# Building a Helical Minibinder against an Rrf2 Family Transcriptional Regulator

## The starting design

The target is an Rrf2 family transcriptional regulator from the Terrabacteria group, a member of a family of DNA-binding proteins that control gene expression. Its sequence, which may be one domain of the full protein, is:

Target: MISQTAEYALRAVAYLTQHPDEPYPIAVIAEATQVSPSYLAKVMRALSQAGIVRAQRGPAGGFTLAVPPQDLTVFDVVDCVTPVPRIRSCPLGLPEHARELCPLHAQLDAAAARIEESLRKATFADLTRNSMFPERPRTADDTRPPA

The binder is a 94-residue helical minibinder:

Starting design: NRRRRRREEDLEEIEEILRKFRAYFRRYVRRGRGDEEIQNLLRFYFFRFLRWARRVMPPEDFEEFLEQIDEDSPDFFEENYRRIREFYRKMRRQ

Predicted starting complex, target first:
Amino acid sequence: MISQTAEYALRAVAYLTQHPDEPYPIAVIAEATQVSPSYLAKVMRALSQAGIVRAQRGPAGGFTLAVPPQDLTVFDVVDCVTPVPRIRSCPLGLPEHARELCPLHAQLDAAAARIEESLRKATFADLTRNSMFPERPRTADDTRPPA
Amino acid sequence: NRRRRRREEDLEEIEEILRKFRAYFRRYVRRGRGDEEIQNLLRFYFFRFLRWARRVMPPEDFEEFLEQIDEDSPDFFEENYRRIREFYRKMRRQ
């Protein structure tokens, strides 16, 4: 199960992937993703520090995606907000296990590696191609030139 | 068997990071080093490298490495490119 913080980060990034042309303030992203603005601010700070989103100041400011969606993976986002330490030693403290995991933790580490591999293959371009947010803004009249 | 497979996966990951960073670094230089979009991409791939290094390096070595990084350096991206290349070479020698 993905952590709550990782889920919120994935929602925010998915939203920005589908709305790439202008910055959005936290309040707009929070409403669209159903995340409290204060919690989302912590999430967005982590994403910004990792270069995934870009913050702009001022009255027209907000957040945009800083990476092309085809280069950005689910793993990038999850690892950014919930880094998981690798298991490097046996928790039983046995000297012969100092360099390698015991059989139980080796199985747990192998399972984690398979999950990471799957997440590294999932890009936001692929995930959002099928309209994760079902309603998209439409132009009211496609025959009229924009002003 | 699993240790060999894990090393191969770690090596493949830094190879991909280096390939991407190198590609954007060449564009960064070609465009006069002022292109903010390319700067953001270089930052992204360097942070992907930092996350890789955090998993691979002993914690004390990683913390010491972080202390060497100066985001305000005028050669920040050149230094990052050198760092990624150095770690890749070390990884290959193992």

Every structure and every outcome below is computed; none has been measured in a laboratory.

The binder meets the target mainly through its first two helices. On helix 2, L41, F44 and F47 cover a nonpolar patch that includes the target's A50, I52, V67, P68 and L72. Beside that patch the target is acidic, and the binder answers with arginines: R48 pairs with D76, while R51 and R55 both pair with D79. On helix 1, K20 forms a salt bridge with D71, Y24 hydrogen-bonds to the same residue, R6 pairs with D109, and E13 pairs with the target's R120. The target also has basic residues, R86 among them, so charge has to be judged position by position.

Each design below is made from the best design so far and compared with it.

## 1. R2Y and R3L

With R2Y and R3L in place, binding to the target is predicted to be stronger than for the starting design. This becomes the best design so far. Both residues sit at the start of helix 1, where the original arginines make only marginal contact, R2 with A106 and R3 with E100. Y2 now lies against L101, D109 and A110, and hydrogen-bonds to D109 and to the backbone of A110. L3 rests on R99 and E100. A likely reason is that an aromatic ring with a polar hydroxyl suits this mixed surface, though the two substitutions are not separated.

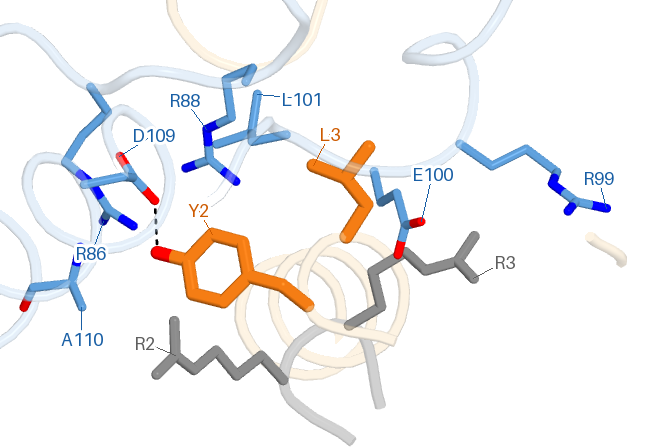
R2Y and R3L, with the old side chains in gray, the new ones in orange and the target's R86, R88, R99, E100, L101, D109 and A110 in blue. Each close-up shows one of several predicted models, with close polar atoms joined by dashes; only those that persist from model to model count as bonds in the text.

## 2. R51E and R55E

The binder is changed by R51E and R55E, and what follows for binding is a large predicted impairment. The best design so far stands. Both positions are on helix 2. Before the change, R51 forms salt bridges with D76 and D79, and R55 pairs with D79 while lying against F75. The variant has no reliable modelled placement, so its new contacts cannot be read. The probable cause is charge: glutamate would face the target's aspartates with the same sign. Which substitution costs more is not resolved.

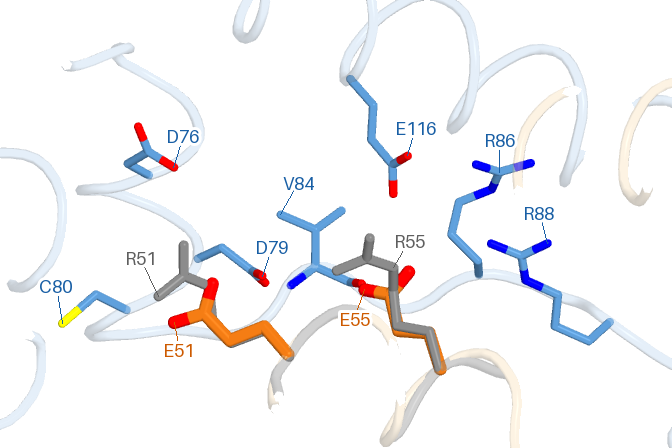
R51E and R55E, laid onto the earlier design's pose, with the target's D76, D79, C80, V84, R86, R88 and E116.

## 3. R48Q

For R48Q, predicted affinity relative to the best design so far is lower, and the substitution is not kept. R48, in the middle of helix 2, pairs with D76 and hydrogen-bonds to the backbone of D71. Q48 keeps only a hydrogen bond to D76. Nearby, Y45 loses its hydrogen bond to D71 and R51 its salt bridge with D76. Glutamine is polar but uncharged, so the loss of a positive charge beside an aspartate probably accounts for the result.

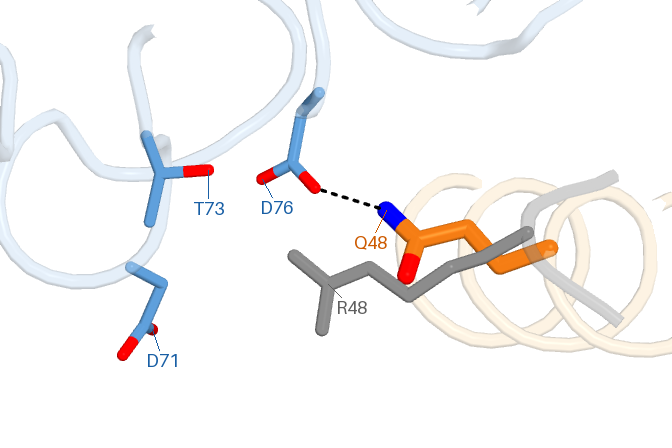
R48Q, with the target's D71, T73 and D76.

## 4. Y2K and F44M

Y2K with F44M gives a large predicted loss of affinity, and the best design so far is unchanged. Y2 is the helix 1 tyrosine introduced earlier, in contact with L101, D109 and A110. F44, on helix 2, sits over G51, I52, V67, L72 and D76, the broadest nonpolar contact in the binder. The variant cannot be placed with confidence, so only the lost contacts can guide us. Methionine is nonpolar but lacks the flat aromatic ring of phenylalanine, which may matter here; the pair does not show how the loss is shared.

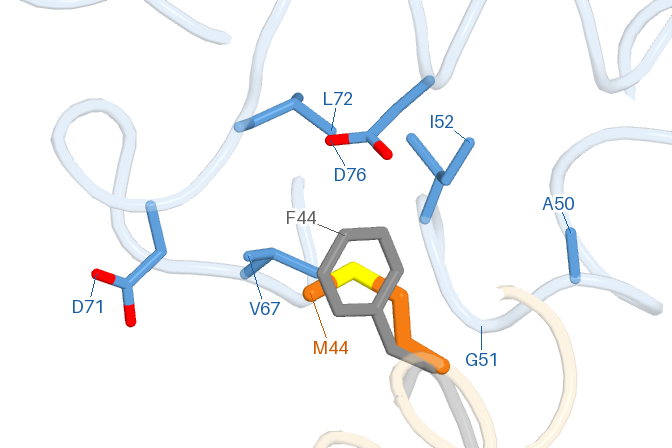
F44M, laid onto the earlier design's pose, with the target's A50, G51, I52, V67, D71, L72 and D76.

## 5. E13D and F47M

Binding with E13D and F47M is predicted to hold at about the same level, so neither substitution is carried forward. D13, on helix 1, keeps the salt bridge with R120 that E13 makes. M47, on helix 2, still rests on A50 as F47 does. The contacts fit the outcome: one acid replaces another, and one nonpolar side chain replaces another against a small alanine.

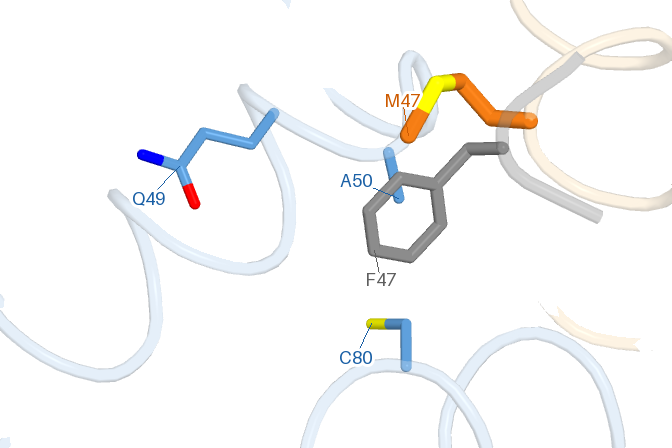
F47M, with the target's Q49, A50 and C80.

## 6. N1S and E13R

With N1S and E13R in place, binding is predicted to be stronger than for the best design so far, and both substitutions are kept. Residue 1, in the loop before helix 1, scarcely reaches E100 either as asparagine or as serine. At position 13 the salt bridge with R120 disappears, and R13 instead lies against R120, a residue of like charge. Elsewhere, R55 gains a salt bridge with E116. The direct contacts do not explain the gain, since two arginines would be expected to repel, and the pair leaves the credit unassigned.

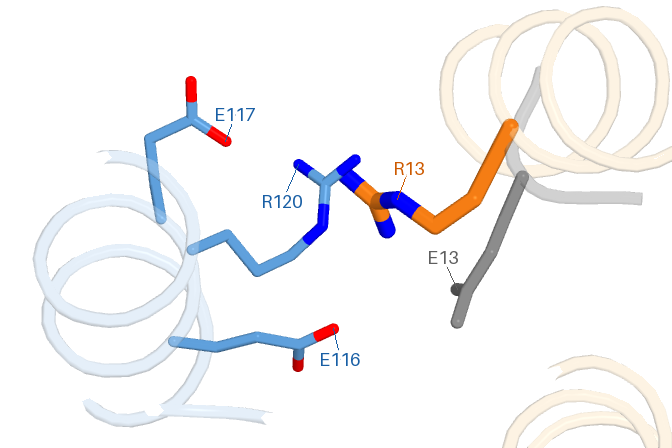
E13R, with the target's E116, E117 and R120.

## 7. L41F and R55E

The binder is changed by L41F and R55E, and what follows is a large predicted impairment of binding. The best design so far is retained. On helix 2, F41 keeps the contact of L41 with V67 and adds P68. R55 had paired with D79 and E116; E55 sits near both with the same charge as they carry, although it gains a salt bridge with R88. The new repulsion probably outweighs that one favorable pair, but L41F has not been tested apart from it.

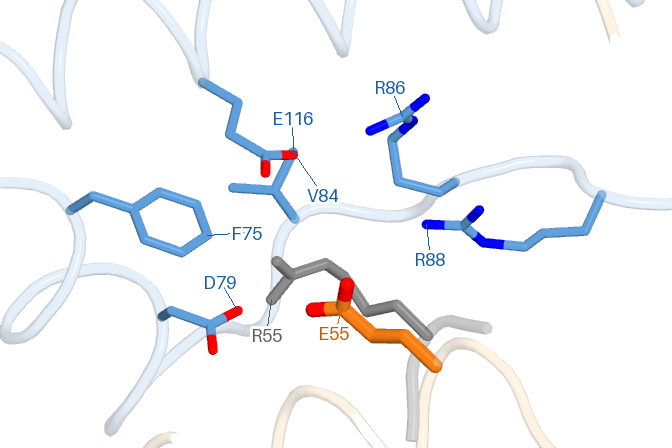
R55E, with the target's F75, D79, V84, R86, R88 and E116.

## 8. R51P

For R51P, predicted affinity relative to the best design so far is far lower, and the substitution is dropped. R51 lies within helix 2, where it pairs with D76 and D79 and touches C80. P51 keeps only a contact with D79. Farther away, Y2 loses A106 and A110, and K20 loses its salt bridge with D71. Proline removes the positive charge and is also poorly tolerated inside helices, so either effect, or both, could be responsible.

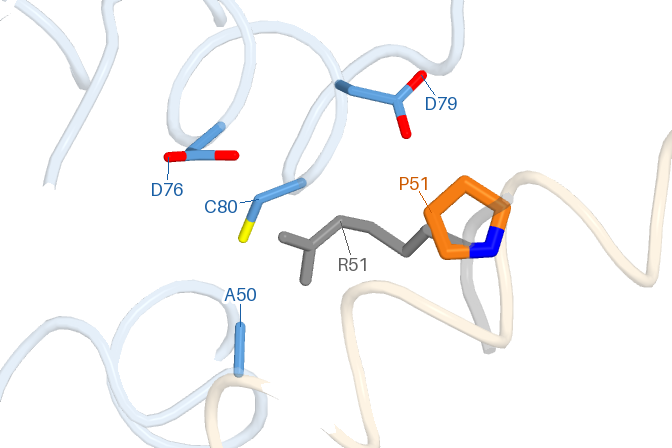
R51P, with the target's A50, D76, D79 and C80.

## 9. R48Y and R55N

R48Y with R55N gives a large predicted loss of affinity, leaving the best design so far in place. Both arginines are on helix 2: R48 pairs with D76, and R55 with D79 and E116. The variant has no dependable modelled pose, so its own contacts stay unknown. Tyrosine and asparagine are both uncharged, and the likely reason is that two positive charges facing acidic residues vanish together.

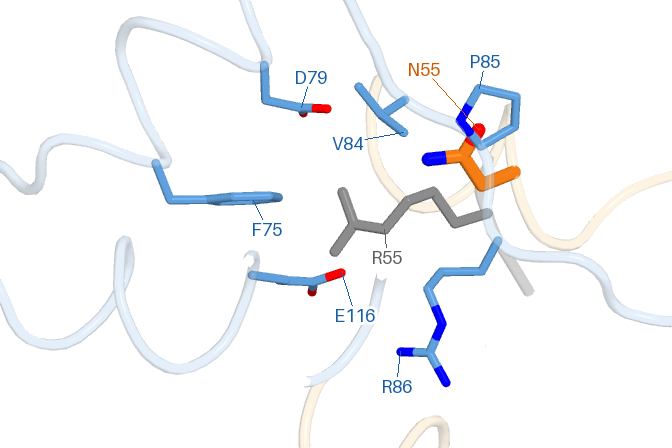
R55N, with the target's F75, D79, V84, P85, R86 and E116.

## 10. R48K

Binding with R48K is predicted to improve, and this becomes the best design so far. K48 keeps the salt bridge with D76 and lies against it, but gives up the hydrogen bond to the backbone of D71. Around it, W52 gains contact with F75 and N40 with A66, while R51 loses its pair with D76 and R55 its pair with D79. Keeping the positive charge fits the earlier loss with glutamine. Why lysine should surpass arginine is not clear from these contacts.

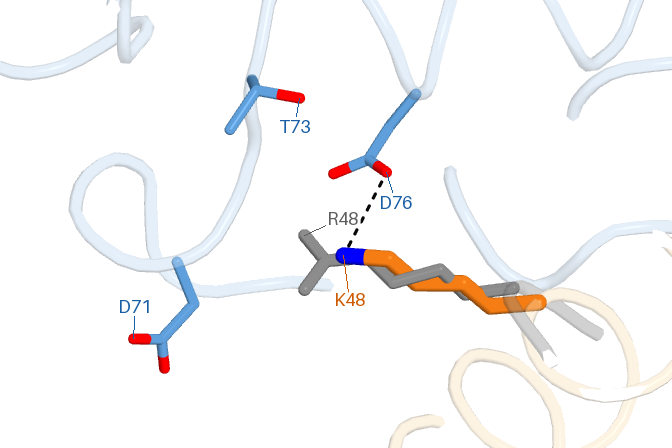
R48K, with the target's D71, T73 and D76.

## 11. F49Y and M91L

With F49Y and M91L in place, binding is predicted to be about the same as for the best design so far, which is kept. F49 is on helix 2 and M91 on helix 4, and neither has a steady contact with the target before or after the change. R13 loses its contact with R120, without visible consequence for the prediction. Mild substitutions away from the interface would be expected to matter little.

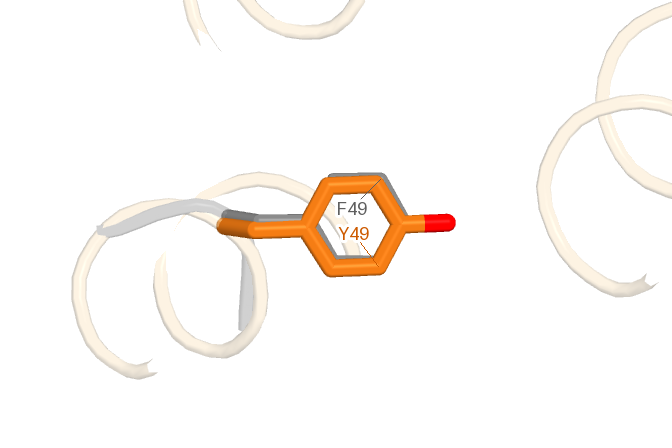
F49Y, with no target residue close enough to be drawn.

## 12. L41M and R51E

The binder is changed by L41M and R51E, and a large predicted impairment of binding follows. Neither is carried forward. On helix 2, L41 rests on V67, while R51 pairs with D79 and touches C80. No trustworthy pose is modelled for the variant. Glutamate at 51 would set a negative charge near D79, which is the more obvious problem, but the share due to L41M cannot be separated.

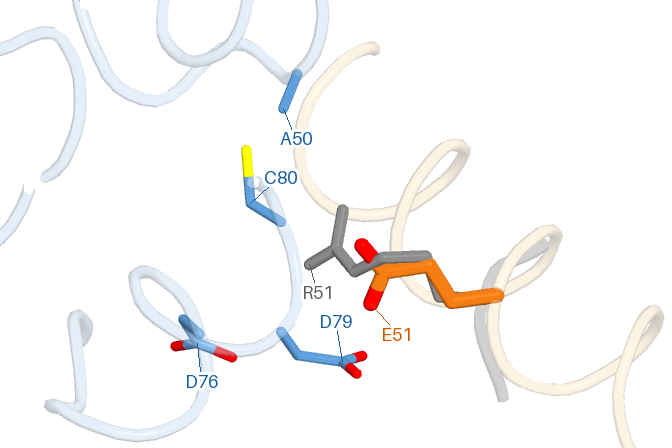
R51E, laid onto the earlier design's pose, with the target's A50, D76, D79 and C80.

## 13. F47M

For F47M alone, predicted affinity is similar to that of the best design so far, which stays as it was. F47 only grazes Q49 and A50; M47 settles against A50. R55 regains a salt bridge with D79, while K48 no longer lies against D76 and N40 loses A66. Both side chains are nonpolar, and at this lightly used position that seems to be enough.

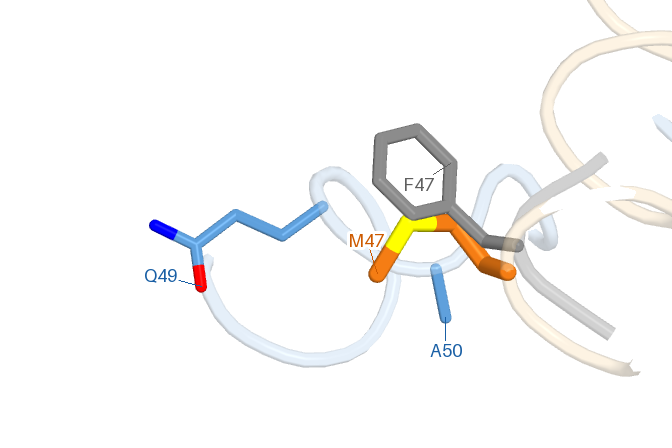
F47M, with the target's Q49 and A50.

## 14. R55Y

R55Y gives a predicted loss of affinity, and the best design so far remains. This tests position 55, on helix 2, by itself. R55 has a salt bridge with E116 and a hydrogen bond from its own backbone to R88, despite lying near the like-charged R86. Y55 rests on R86 but loses both of those bonds. The ring finds a surface, yet it probably cannot make up for the missing positive charge.

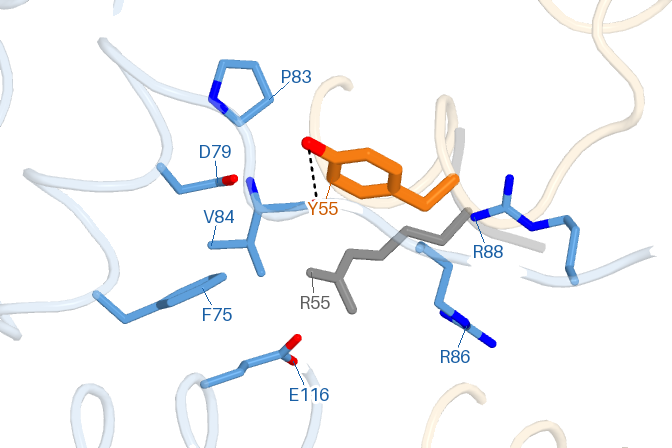
R55Y, with the target's F75, D79, P83, V84, R86, R88 and E116.

## 15. R51M and R54D

Binding with R51M and R54D is predicted to worsen greatly, so both substitutions are discarded. R51 pairs with D79 and touches C80; its neighbor R54, also on helix 2, scarcely reaches R88. The variant's pose is not reliably modelled. Methionine can fill space but cannot pair with an aspartate, which may explain much of the loss. R54D also alters the binder's charge, and its part is unknown.

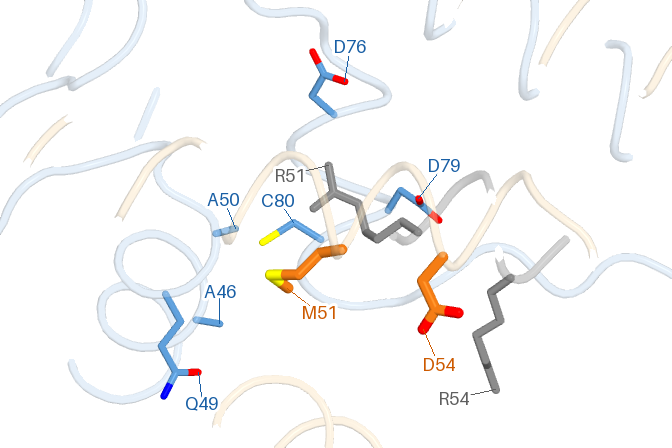
R51M and R54D, laid onto the earlier design's pose, with the target's A46, Q49, A50, D76, D79 and C80.

## 16. R43Y and F44M

With R43Y and F44M in place, binding is predicted to be far weaker than for the best design so far, which is kept. R43, on helix 2, hydrogen-bonds to the backbone of Q49 and lies against G51. F44 covers G51, I52, V67, L72 and D76. The new contacts cannot be read, because the variant has no reliable pose. Losing the aromatic ring at 44 is again a plausible cause, but once more F44M has a partner.

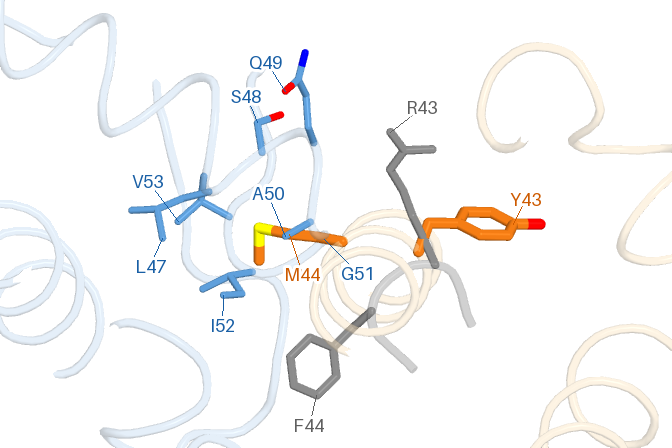
R43Y and F44M, laid onto the earlier design's pose, with the target's L47, S48, Q49, A50, G51, I52 and V53.

## 17. L41Y and R55D

The binder is changed by L41Y and R55D, and what follows for binding is a predicted impairment. The best design so far is unchanged. Y41 extends the contact with V67 to A66 and P68. D55 keeps the backbone hydrogen bond to R88 but loses the salt bridge with E116. Y2 also loses its contacts with A110, while E9 gains a salt bridge with R86. Placing an acid near E116 is the likelier fault, though the larger side chain at 41 is not cleared.

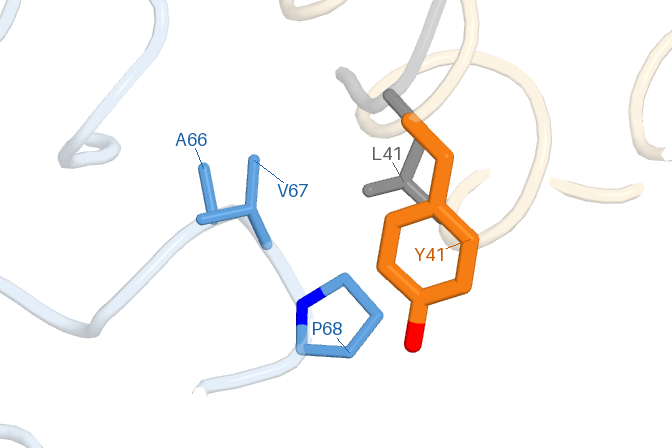
L41Y, with the target's A66, V67 and P68.

## The final design

The best design overall is the one reached with R48K. It carries N1S, R2Y, R3L, E13R and R48K, and its predicted binding is far better than that of the starting design.

Final design: SYLRRRREEDLERIEEILRKFRAYFRRYVRRGRGDEEIQNLLRFYFFKFLRWARRVMPPEDFEEFLEQIDEDSPDFFEENYRRIREFYRKMRRQ

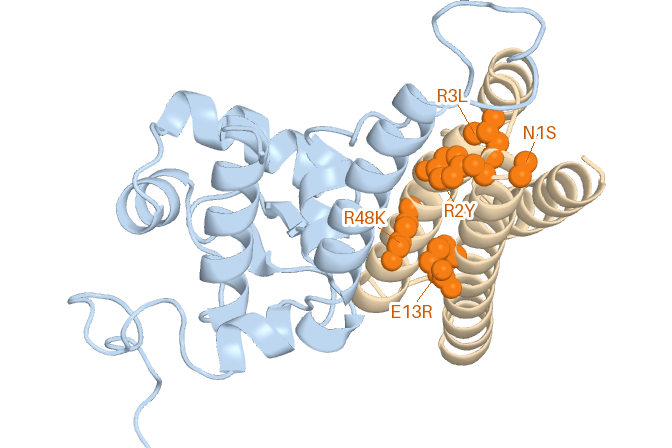
The whole final complex, with the target in pale blue, the binder in pale orange and the side chains that differ from the start as orange spheres.

## What this target wants from a binder

The predictions favor a binder whose second helix joins a nonpolar face to a row of positive charges. Position 48 needs a positive side chain beside D76: lysine is preferred to arginine, and glutamine falls short. Position 51, near D79, appears to need arginine. Proline alone is costly there, and glutamate and methionine appear only in poor pairs. Position 55 also favors arginine, near D79 and E116. Tyrosine alone weakens the prediction, and every design with glutamate, aspartate or asparagine there does worse, though always with a second change.

For the nonpolar face, phenylalanine at 44 is the prudent choice over G51, I52, V67 and L72, since both designs with methionine fail badly in the predictions, each with a partner. Position 47 is more forgiving and accepts phenylalanine or methionine. Leucine at 41 sits well on V67, but its replacements were never tested alone, so its importance remains open.

On helix 1, tyrosine at 2 and leucine at 3 are favored together, near L101, D109 and A110. Arginine at 13 is favored alongside serine at 1, for reasons the contacts do not reveal.

Above all, the predictions advise against placing acidic side chains opposite D76, D79 and E116, and against trading a charge that pairs with them for mere bulk. Changes that leave the interface untouched, as at 49 and 91, offer little.